Minibinder variants against a bacterial glycosyltransferase family 4 protein

Target sequence: MGYLGRFVPEKGLDLLMGVLDSLATPWRALFVGSGVMESSLRNWAKRYPEQVRICTDVKHNQVPQYLNAMDILVAPSQTVSNWQEQFGRMLIEAFACGIPVIGSDSGEIPYVIKDAGLVVGEKDQMGWIQAISDLLNSPSQRQELGQKGLERAHKVYIWPSVANQHLQFFNELSDSR

Starting binder: MELSERAKELAIEWFEAVDEGDEERARRLFAQLIAEMFGPEAVDEDIELKYRMFVAEYRRQKAAQ

Predicted starting complex, target first:
């Protein structure tokens, strides 16, 4: 399984560490990103020297390589404050790679995912354990969700850019009136 | 980009509805705006996601001013 994003409390890393501590299914985890929680994440990872890898200083053009190393992407975000994280840009990028996703029910994430991934309550630790276990134990479910994710990416990928371009244009027209 | 006079009018009305918090009117105007700009088939099962993306981007651009 993998996580890709900022290493900060509001991204649900404490929940994810607790979930992995309780997971009975064999697992390996790849954490990609940076942030103030890096030290606490690395200290927790000492319990799992053969199972946890933490990668920092990853540039945006390297993201597909890291996503393709994951069997599933998990995004346990609790609450988000910026536009890219509000709409789960990493989820859309995972969809484009055909990687199954599990996202939280926070904000706009359920509308992004729909039926192309699993949606779990942002504070529902047992739900996260179950969702991760189900996907780790089911290659066929991972393949099905991966294919749905590819279709989902094609349907939604352009709309952030469409919104940006058209609203810039309309604001310019409004200002010139 | 070439936009019809109807699209420009709908956009202005949509801004007003969003600013006033009139969510029902904002959603209705948004569907009309999307249909005007991209054709009626663009008003599909993802219209709510498209709406939310546009509202969030509008608020982001407004806050940056």
């Amino acid at each position: 399984m993998g996580y890709l994003g900022r290493f900060v409390p509001e991204k649900g890393l404490d929940l994810l560490m607790g979930v992995l501590d309780s997971l009975a299914t064999p697992w390996r985890a790849l954490f990609v990103g940076s942030g103030v929680m890096e030290s606490s994440l690395r200290n927790w990872a000492k319990r799992y020297p053969e199972q946890v890898r933490i990668c920092t200083d990853v540039k945006h053009n390297q993201v597909p390589q890291y996503l393709n190393a994951m069997d599933i992407l998990v995004a346990p975000s609790q609450t988000v404050s910026n536009w890219q994280e509000q709409f789960g840009r990493m989820l859309i990028e995972a969809f484009a790679c055909g990687i199954p996703v599990i996202g939280s029910d926070s904000g706009e994430i359920p509308y992004v995912i729909k039926d192309a991934g699993l949606v779990v309550g942002e504070k529902d630790q047992m739900g996260w354990i179950q969702a991760i276990s189900d996907l780790l134990n089911s290659p066929s479910q991972r393949q099905e969700l991966g294919q749905k994710g590819l279709e989902r990416a094609h349907k939604v990928y352009i709309w952030p850019s469409v919104a940006n371009q058209h609203l810039q244009f309309f604001n310019e027209l409004s200002d010139s009136r | 980009m070439e936009l019809s006079e109807r699209a420009k009018e709908l956009a202005i009305e949509w801004f007003e509805a969003v600013d006033e918090g009139d969510e029902e009117r904002a959603r209705r105007l948004f569907a009309q705006l999307i249909a005007e700009m991209f054709g009626p088939e663009a008003v599909d099962e993802d219209i709510e996601l498209k709406y939310r993306m546009f509202v969030a981007e509008y608020r982001r651009q407004k806050a940056a001013q």

All structures and effects on binding described here came from computation, and nothing was measured in the laboratory.

1. The first variant combined M37N, R52M, M53Y and E57L in the binder. In helix 2, Met37 lay against the target's His166 and Phe170. In helix 3, Arg52 formed a salt bridge with target Glu108 and a hydrogen bond with Tyr111, Met53 touched Phe87, Trp159 and Pro160, and Glu57 hydrogen-bonded to Asn164. Predicted affinity decreased, and the starting design remained the parent sequence. No reliable bound arrangement emerged, possibly because polar pairings and nonpolar packing were disturbed together.

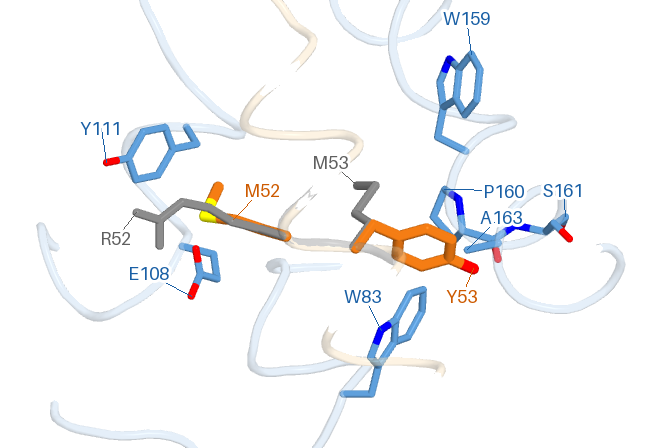
M53Y and R52M overlaid on the earlier pose near target Glu108, Tyr111 and Trp159, with old side chains gray, new ones orange and target residues blue. Here and below, any dashes link polar atoms that lie close in one sampled model; the text counts only contacts that most of the models share.

2. L3I, F54Q, E57L and Q61E were tried together. Binder Leu3, near the N-terminus, touched target Phe169 and Phe170, while Phe54 rested on Trp159, Val162, Ala163 and Leu167. Glu57 and Gln61 both hydrogen-bonded to the target's Asn164. The modelled interaction got weaker, and the variant was dropped. Its placement was uncertain, but polar glutamine would plausibly suit that hydrophobic patch less well than phenylalanine.

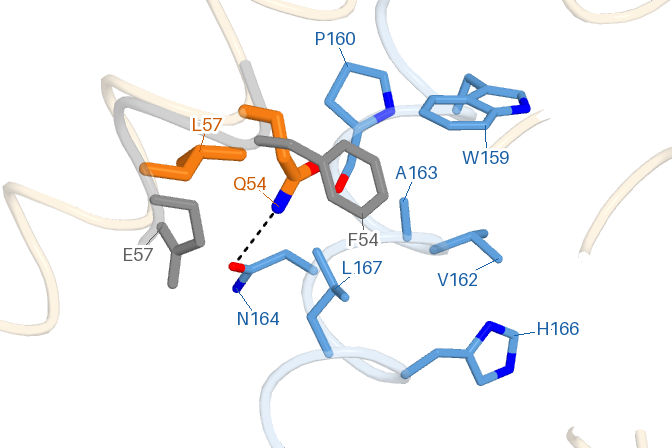
F54Q and E57L beside target Trp159, Asn164 and Leu167.

3. Next came I12V, F15L, D46Y and M53A. In binder helix 1, Ile12 grazed target Arg177 and Phe15 covered Leu167 and Phe170. Asp46, in the loop before helix 3, formed salt bridges with the target's Lys114, Arg152 and Lys155, and Met53 lay on Trp159. By the model, this variant was less likely to bind, so the parent sequence stayed. It could not be positioned with confidence. Removing an acid from a basic cluster may have contributed, as may shrinking the nonpolar side chains.

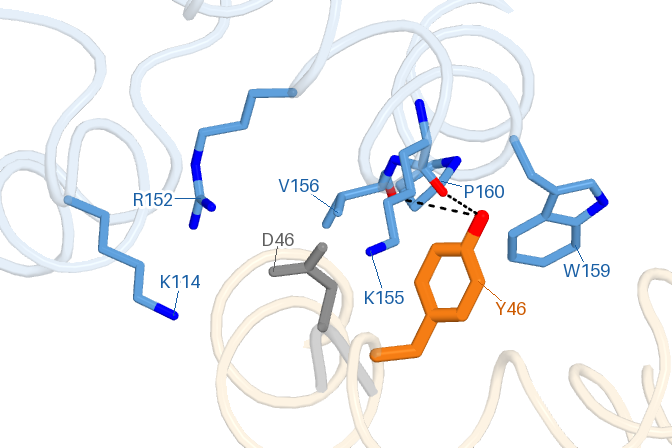
D46Y among target Lys114, Arg152 and Lys155.

4. This variant carried I12M, I34M, Y58R and Q61I. Binder Ile12 and Ile34 only brushed target Arg177 and Trp159, respectively. Tyr58 leaned on target Leu167, and Gln61 hydrogen-bonded to Asn171 and the backbone of Asn164 and Gln168. Predicted affinity increased, making this the new parent sequence. Met12 reached the target's Phe170 and Ser174, Met34 settled on Trp159, and Ile61 lay across Leu167, Gln168 and Asn171. Binder Arg58 and Gln65 now hydrogen-bonded to Asn171. The longer methionines probably filled gaps at the interface, although no single replacement could be credited.

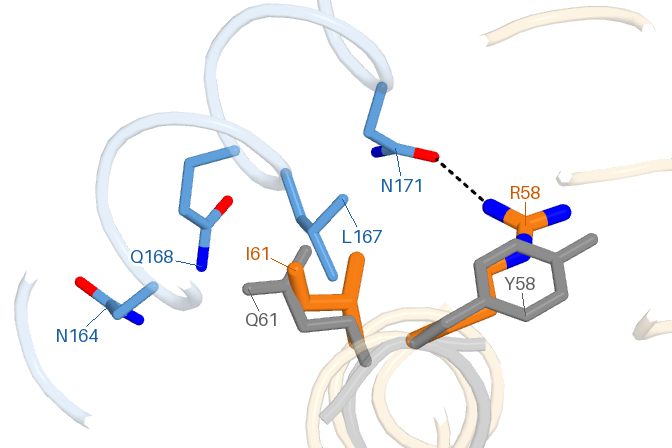
Q61I and Y58R alongside target Leu167, Gln168 and Asn171.

5. A56T and Q65T changed a helix 3 alanine touching target Phe87 and the terminal glutamine bonded to Asn171. The modelled interaction got stronger, and both replacements were carried forward. Thr56 contacted the target's Ser81 and Trp83, whereas Thr65 scarcely reached Asn171. Threonine's extra bulk may have fitted that target loop better, and the terminal hydrogen bond appeared dispensable.

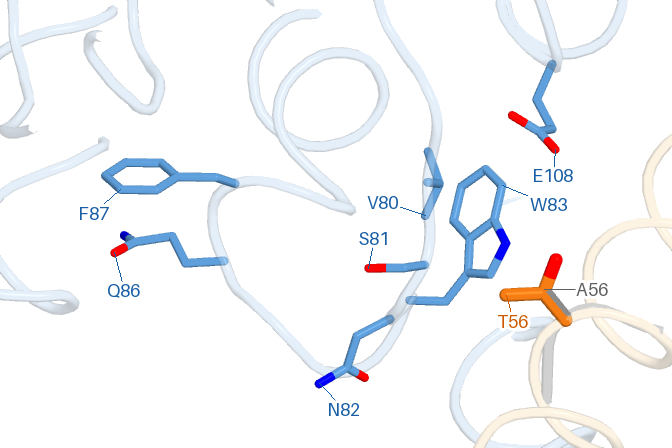
A56T near target Ser81, Trp83 and Phe87.

6. K8E and F15M both fell in binder helix 1, where Lys8 touched target Leu173 and Phe15 touched Leu167, Phe170 and Asn171. The variant was more likely to bind, by the model, and became the parent sequence. Glu8 retained the Leu173 contact, and Met15 kept only Phe170. Binder Trp14 gained contact with Phe170, while Met12 moved from it toward target Leu173 and Arg177. A flexible methionine may have let its neighbours pack more comfortably.

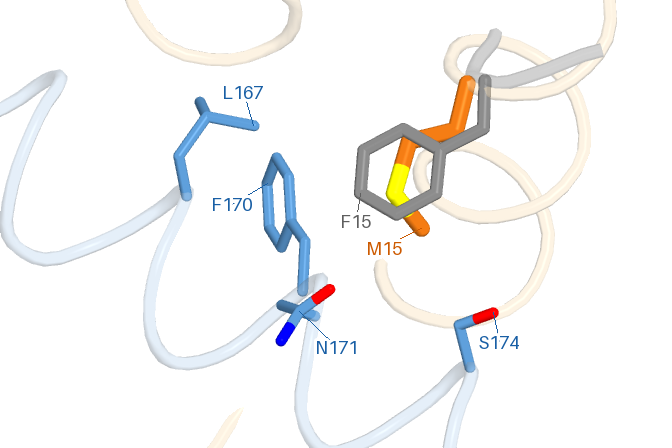
F15M facing target Leu167, Phe170 and Asn171.

7. M1V, F38K, D44Q and D46E were introduced together. Binder Met1 lay on target Gln165, His166 and Phe169, and Phe38, in helix 2, on Trp159, Val162 and His166. Asp44 skimmed the target's Lys155, while Asp46 engaged the basic cluster. Predicted affinity decreased sharply, and none was kept. The model found no dependable pose. D46E preserved charge, so lysine on a largely nonpolar surface was a likelier cause, though the longer acid might also have fitted poorly.

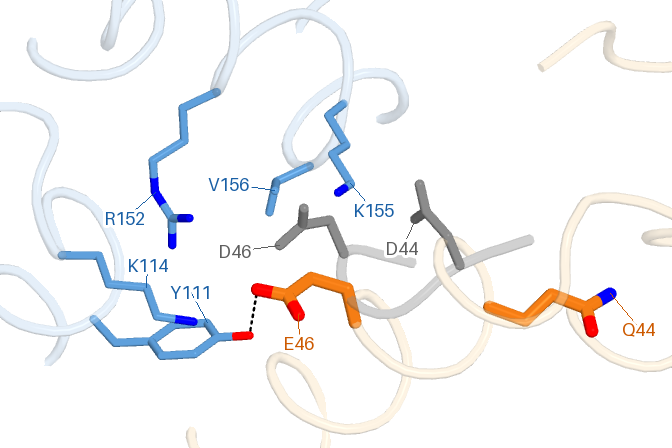
D46E and D44Q near target Lys114, Arg152 and Lys155.

8. E8K reversed the earlier replacement beside target Leu173, and E45D shortened a loop residue that had a backbone hydrogen bond to target Lys114 and a salt bridge with Lys155. Predicted affinity was essentially unchanged, and the parent sequence stood. Lys8 still touched Leu173, and Asp45 kept both interactions while adding a salt bridge with Lys114. Unless the effects cancelled, either charge served at position 8 and either acid at 45.

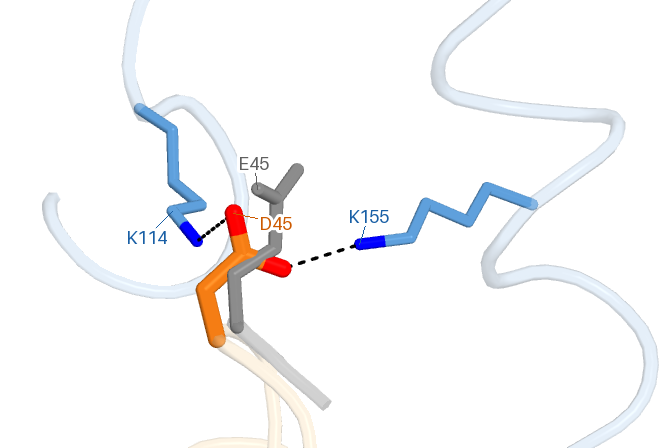
E45D with target Lys114 and Lys155.

9. M37R, K50E, F54M and R60A altered binder helices 2 and 3. Met37 touched target His166 and Phe170, Lys50 lay along Trp159, Phe54 covered the patch from Trp159 to Leu167, and Arg60 hydrogen-bonded to Asn82. The modelled interaction got much weaker, and the variant was discarded. With no trustworthy pose, the reason remained open, but the replacements had removed an aromatic ring and put a charge beside target Phe170.

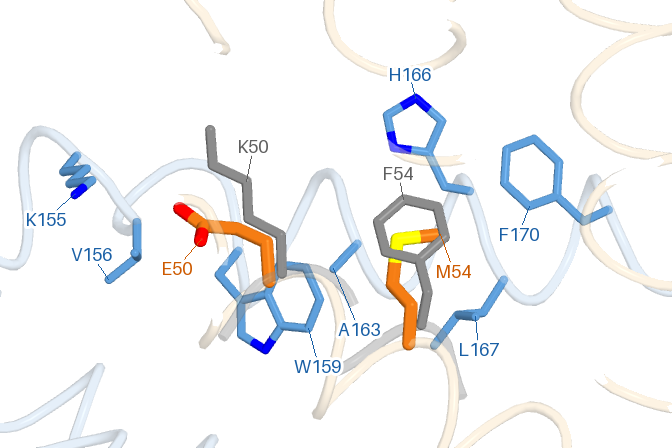
F54M and K50E near target Lys155, Trp159 and Leu167.

10. The replacements here were M1H, E8W, M53L and E57N. Binder Met1 touched target Gln165, His166 and Phe169, Glu8 touched Leu173, Met53 sat against Trp83, Trp159 and Pro160, and Glu57 bonded to Asn164. The model judged this variant far less likely to bind, and it went no further. His1 hardly met the target, Leu53 lost Trp83, and Asn57 lost the hydrogen bond. Trp8 spread over the target's Phe170, Leu173, Ser174 and Arg177, but binder Met12 and Trp14 lost contacts there, suggesting that it displaced existing packing.

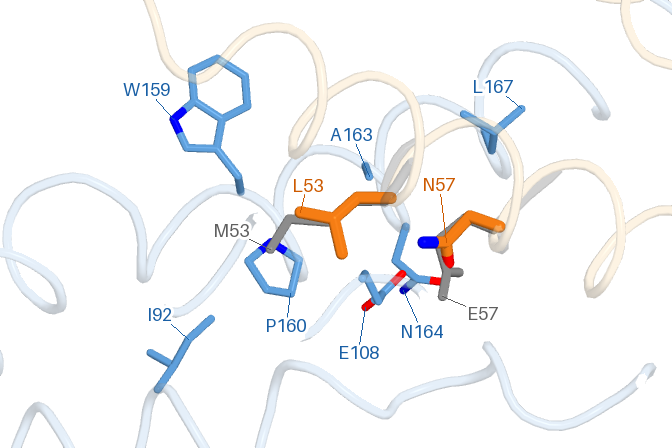
E57N and M53L beside target Trp159, Pro160 and Asn164.

11. F54L was paired with A63R. Binder Phe54 contacted target Trp159, Val162, Ala163, His166 and Leu167, whereas Ala63, late in helix 3, had no lasting partner. A large decrease in predicted affinity followed, leaving the parent sequence in place. No convincing complex was obtained. Since position 63 lay outside the interface, the likelier explanation was that leucine could not cover the surface the phenyl ring had.

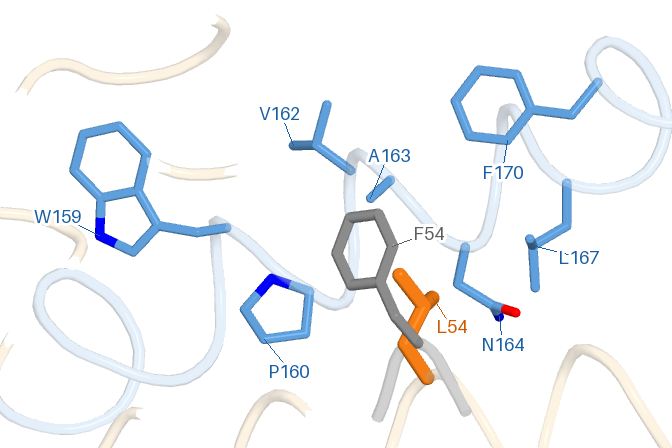
F54L amid target Trp159, Val162, Ala163 and Leu167.

12. E45Y and E57Q neutralized binder acids, one paired with target Lys155 and the other bonded to Asn164. The modelled interaction became far weaker, and neither was retained. Gln57 preserved the hydrogen bond but lost contact with target Ala163. Tyr45 hydrogen-bonded to Arg152 and rested on Lys155, which no longer formed a salt bridge with either position 45 or binder Asp46. Poorer charge pairing at the loop seemed a reasonable explanation.

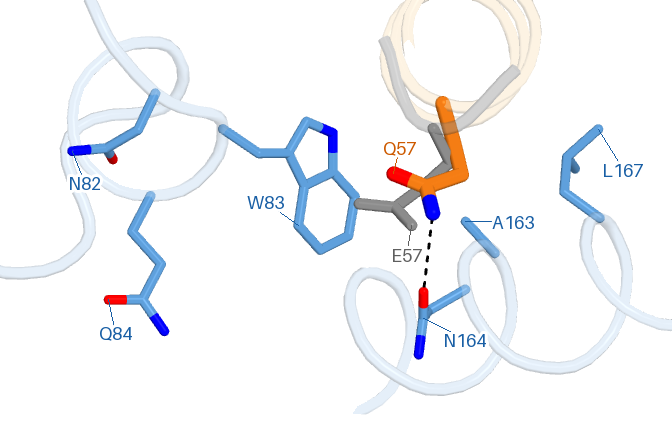
E57Q near target Ala163, Asn164 and Leu167.

13. K50V and I61R replaced the binder lysine on target Trp159 and the isoleucine on Leu167, Gln168 and Asn171. Predicted affinity decreased, so the parent sequence was kept. Val50 still touched Trp159, and Arg61 held the old contacts while adding hydrogen bonds to target Asn164. Binder Asp44 and Arg58 also gained polar partners, although Met12 lost target Arg177. These contacts did not readily explain the decline.

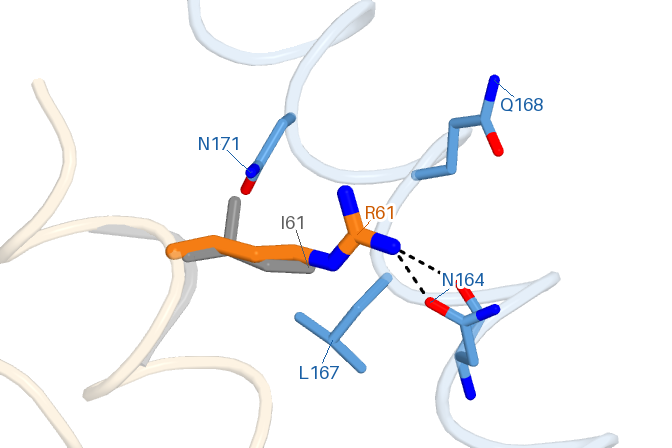
I61R alongside target Asn164, Leu167, Gln168 and Asn171.

14. K50A, R52S, M53A and R58Y all lay in binder helix 3. Lys50 and Met53 shared target Trp159, Arg52 leaned on Glu108 and Tyr111, and Arg58 touched Leu167. By the model, the variant was much less likely to bind, and it was set aside. Its pose was unresolved. Trimming several long side chains probably left too little to meet the target's aromatic rings.

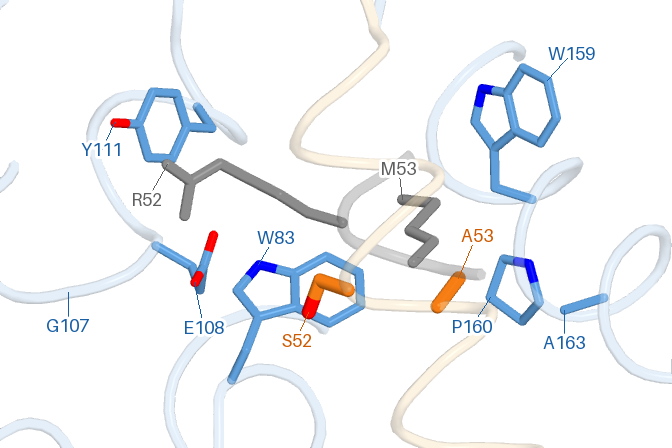
M53A and R52S near target Trp83, Glu108, Tyr111 and Trp159.

15. E8D shortened the binder residue on target Leu173, and K50E reversed the charge lying on Trp159. Predicted affinity fell steeply, and the parent sequence remained. The binder had no well-defined position. Glutamate would forfeit any attraction between a cation and the tryptophan ring, while aspartate offers less reach and favors helices less, so either could have been responsible.

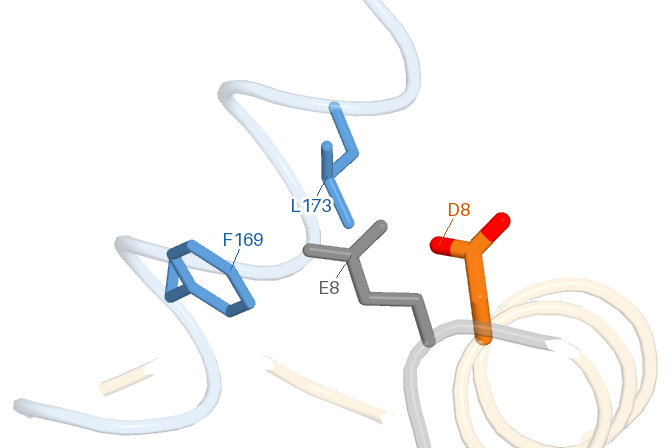
E8D beside target Phe169 and Leu173.

16. E48R and K50R changed helix 3 residues resting on target Tyr111 and Trp159, respectively. The modelled interaction got substantially weaker, and both were rejected. Each arginine kept its aromatic partner, Arg48 added a salt bridge with target Glu108, and binder Met53 and Thr56 reached Phe87. However, binder Leu49 and Arg52 lost Tyr111, and Met34 lost Trp159. The bulky arginines may have crowded out their neighbours.

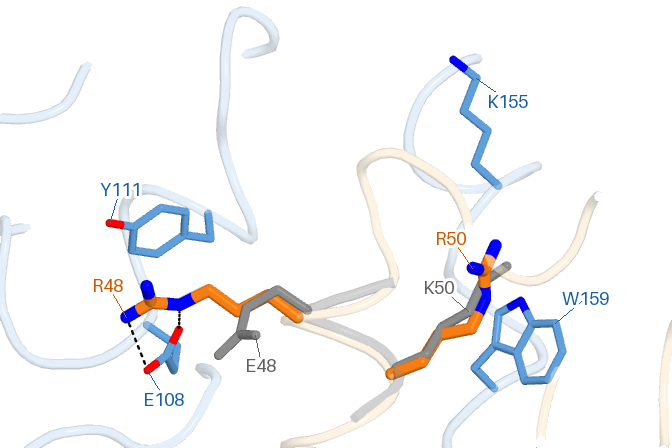
E48R and K50R with target Glu108, Tyr111 and Trp159.

17. M15F, L49E, M53A and F54L were combined. Binder Met15 touched target Phe170, Leu49 nestled among Trp83, Tyr111, Val112 and Val156, and Met53 and Phe54 both contacted Trp159. Predicted affinity decreased greatly, and the variant was not adopted. No credible pose was found, consistent with placing a charge in a hydrophobic site while shrinking the side chains nearby.

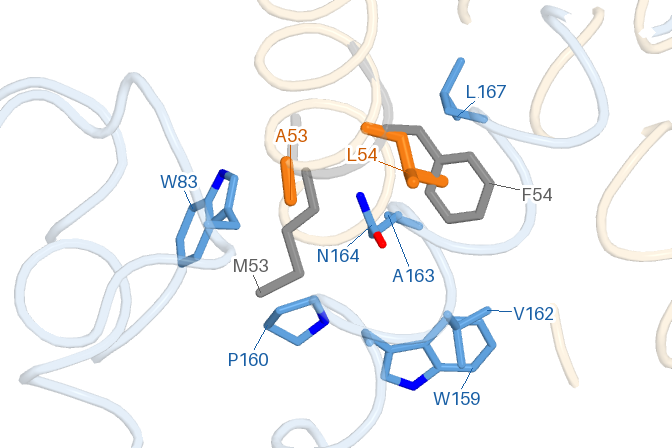
F54L and M53A overlaid on the earlier pose near target Trp83, Trp159 and Leu167.

The best design overall was variant 6, carrying K8E, I12M, F15M, I34M, A56T, Y58R, Q61I and Q65T. Its predicted affinity was far higher than that of the starting design, and its interface was modelled with confidence.

Final sequence: MELSERAEELAMEWMEAVDEGDEERARRLFAQLMAEMFGPEAVDEDIELKYRMFVTERRRIKAAT

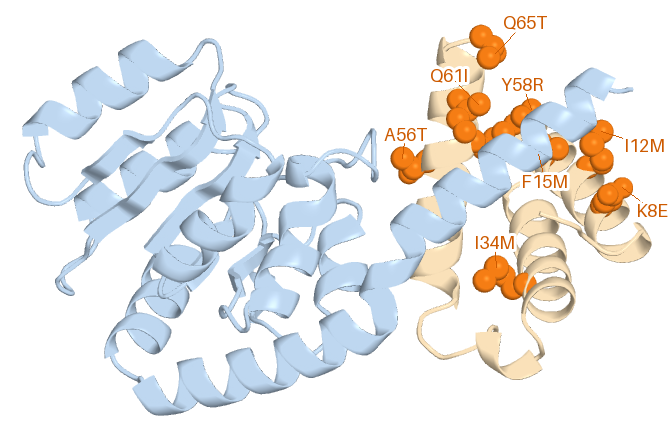
The final complex, with the target pale blue, the binder pale orange and side chains differing from the start shown as orange spheres.

The predictions favored nonpolar coverage of the target helix running from Trp159 to Ser174. Binder Phe54, Phe38, Met53 and Met37 formed the centre, with Met1 and Leu3 on target Phe169 and Leu49 against Trp83, Tyr111, Val112 and Val156. Methionines at binder positions 12, 15 and 34, threonine at 56 and isoleucine at 61 accompanied the gains. On the polar side, the model preferred acids at 45 and 46 facing the target's Lys114, Arg152 and Lys155, glutamate at 57 for Asn164, and lysine at 50 along Trp159.

Every variant that replaced binder Asp46, Lys50, Met53, Phe54 or Glu57 had lower predicted affinity, although none was changed alone. The predictions argued against shrinking the central side chains, putting charges on the hydrophobic patches and neutralizing the acidic loop. They also disfavored bulky replacements that gained a salt bridge or wider contact at the expense of neighbouring packing.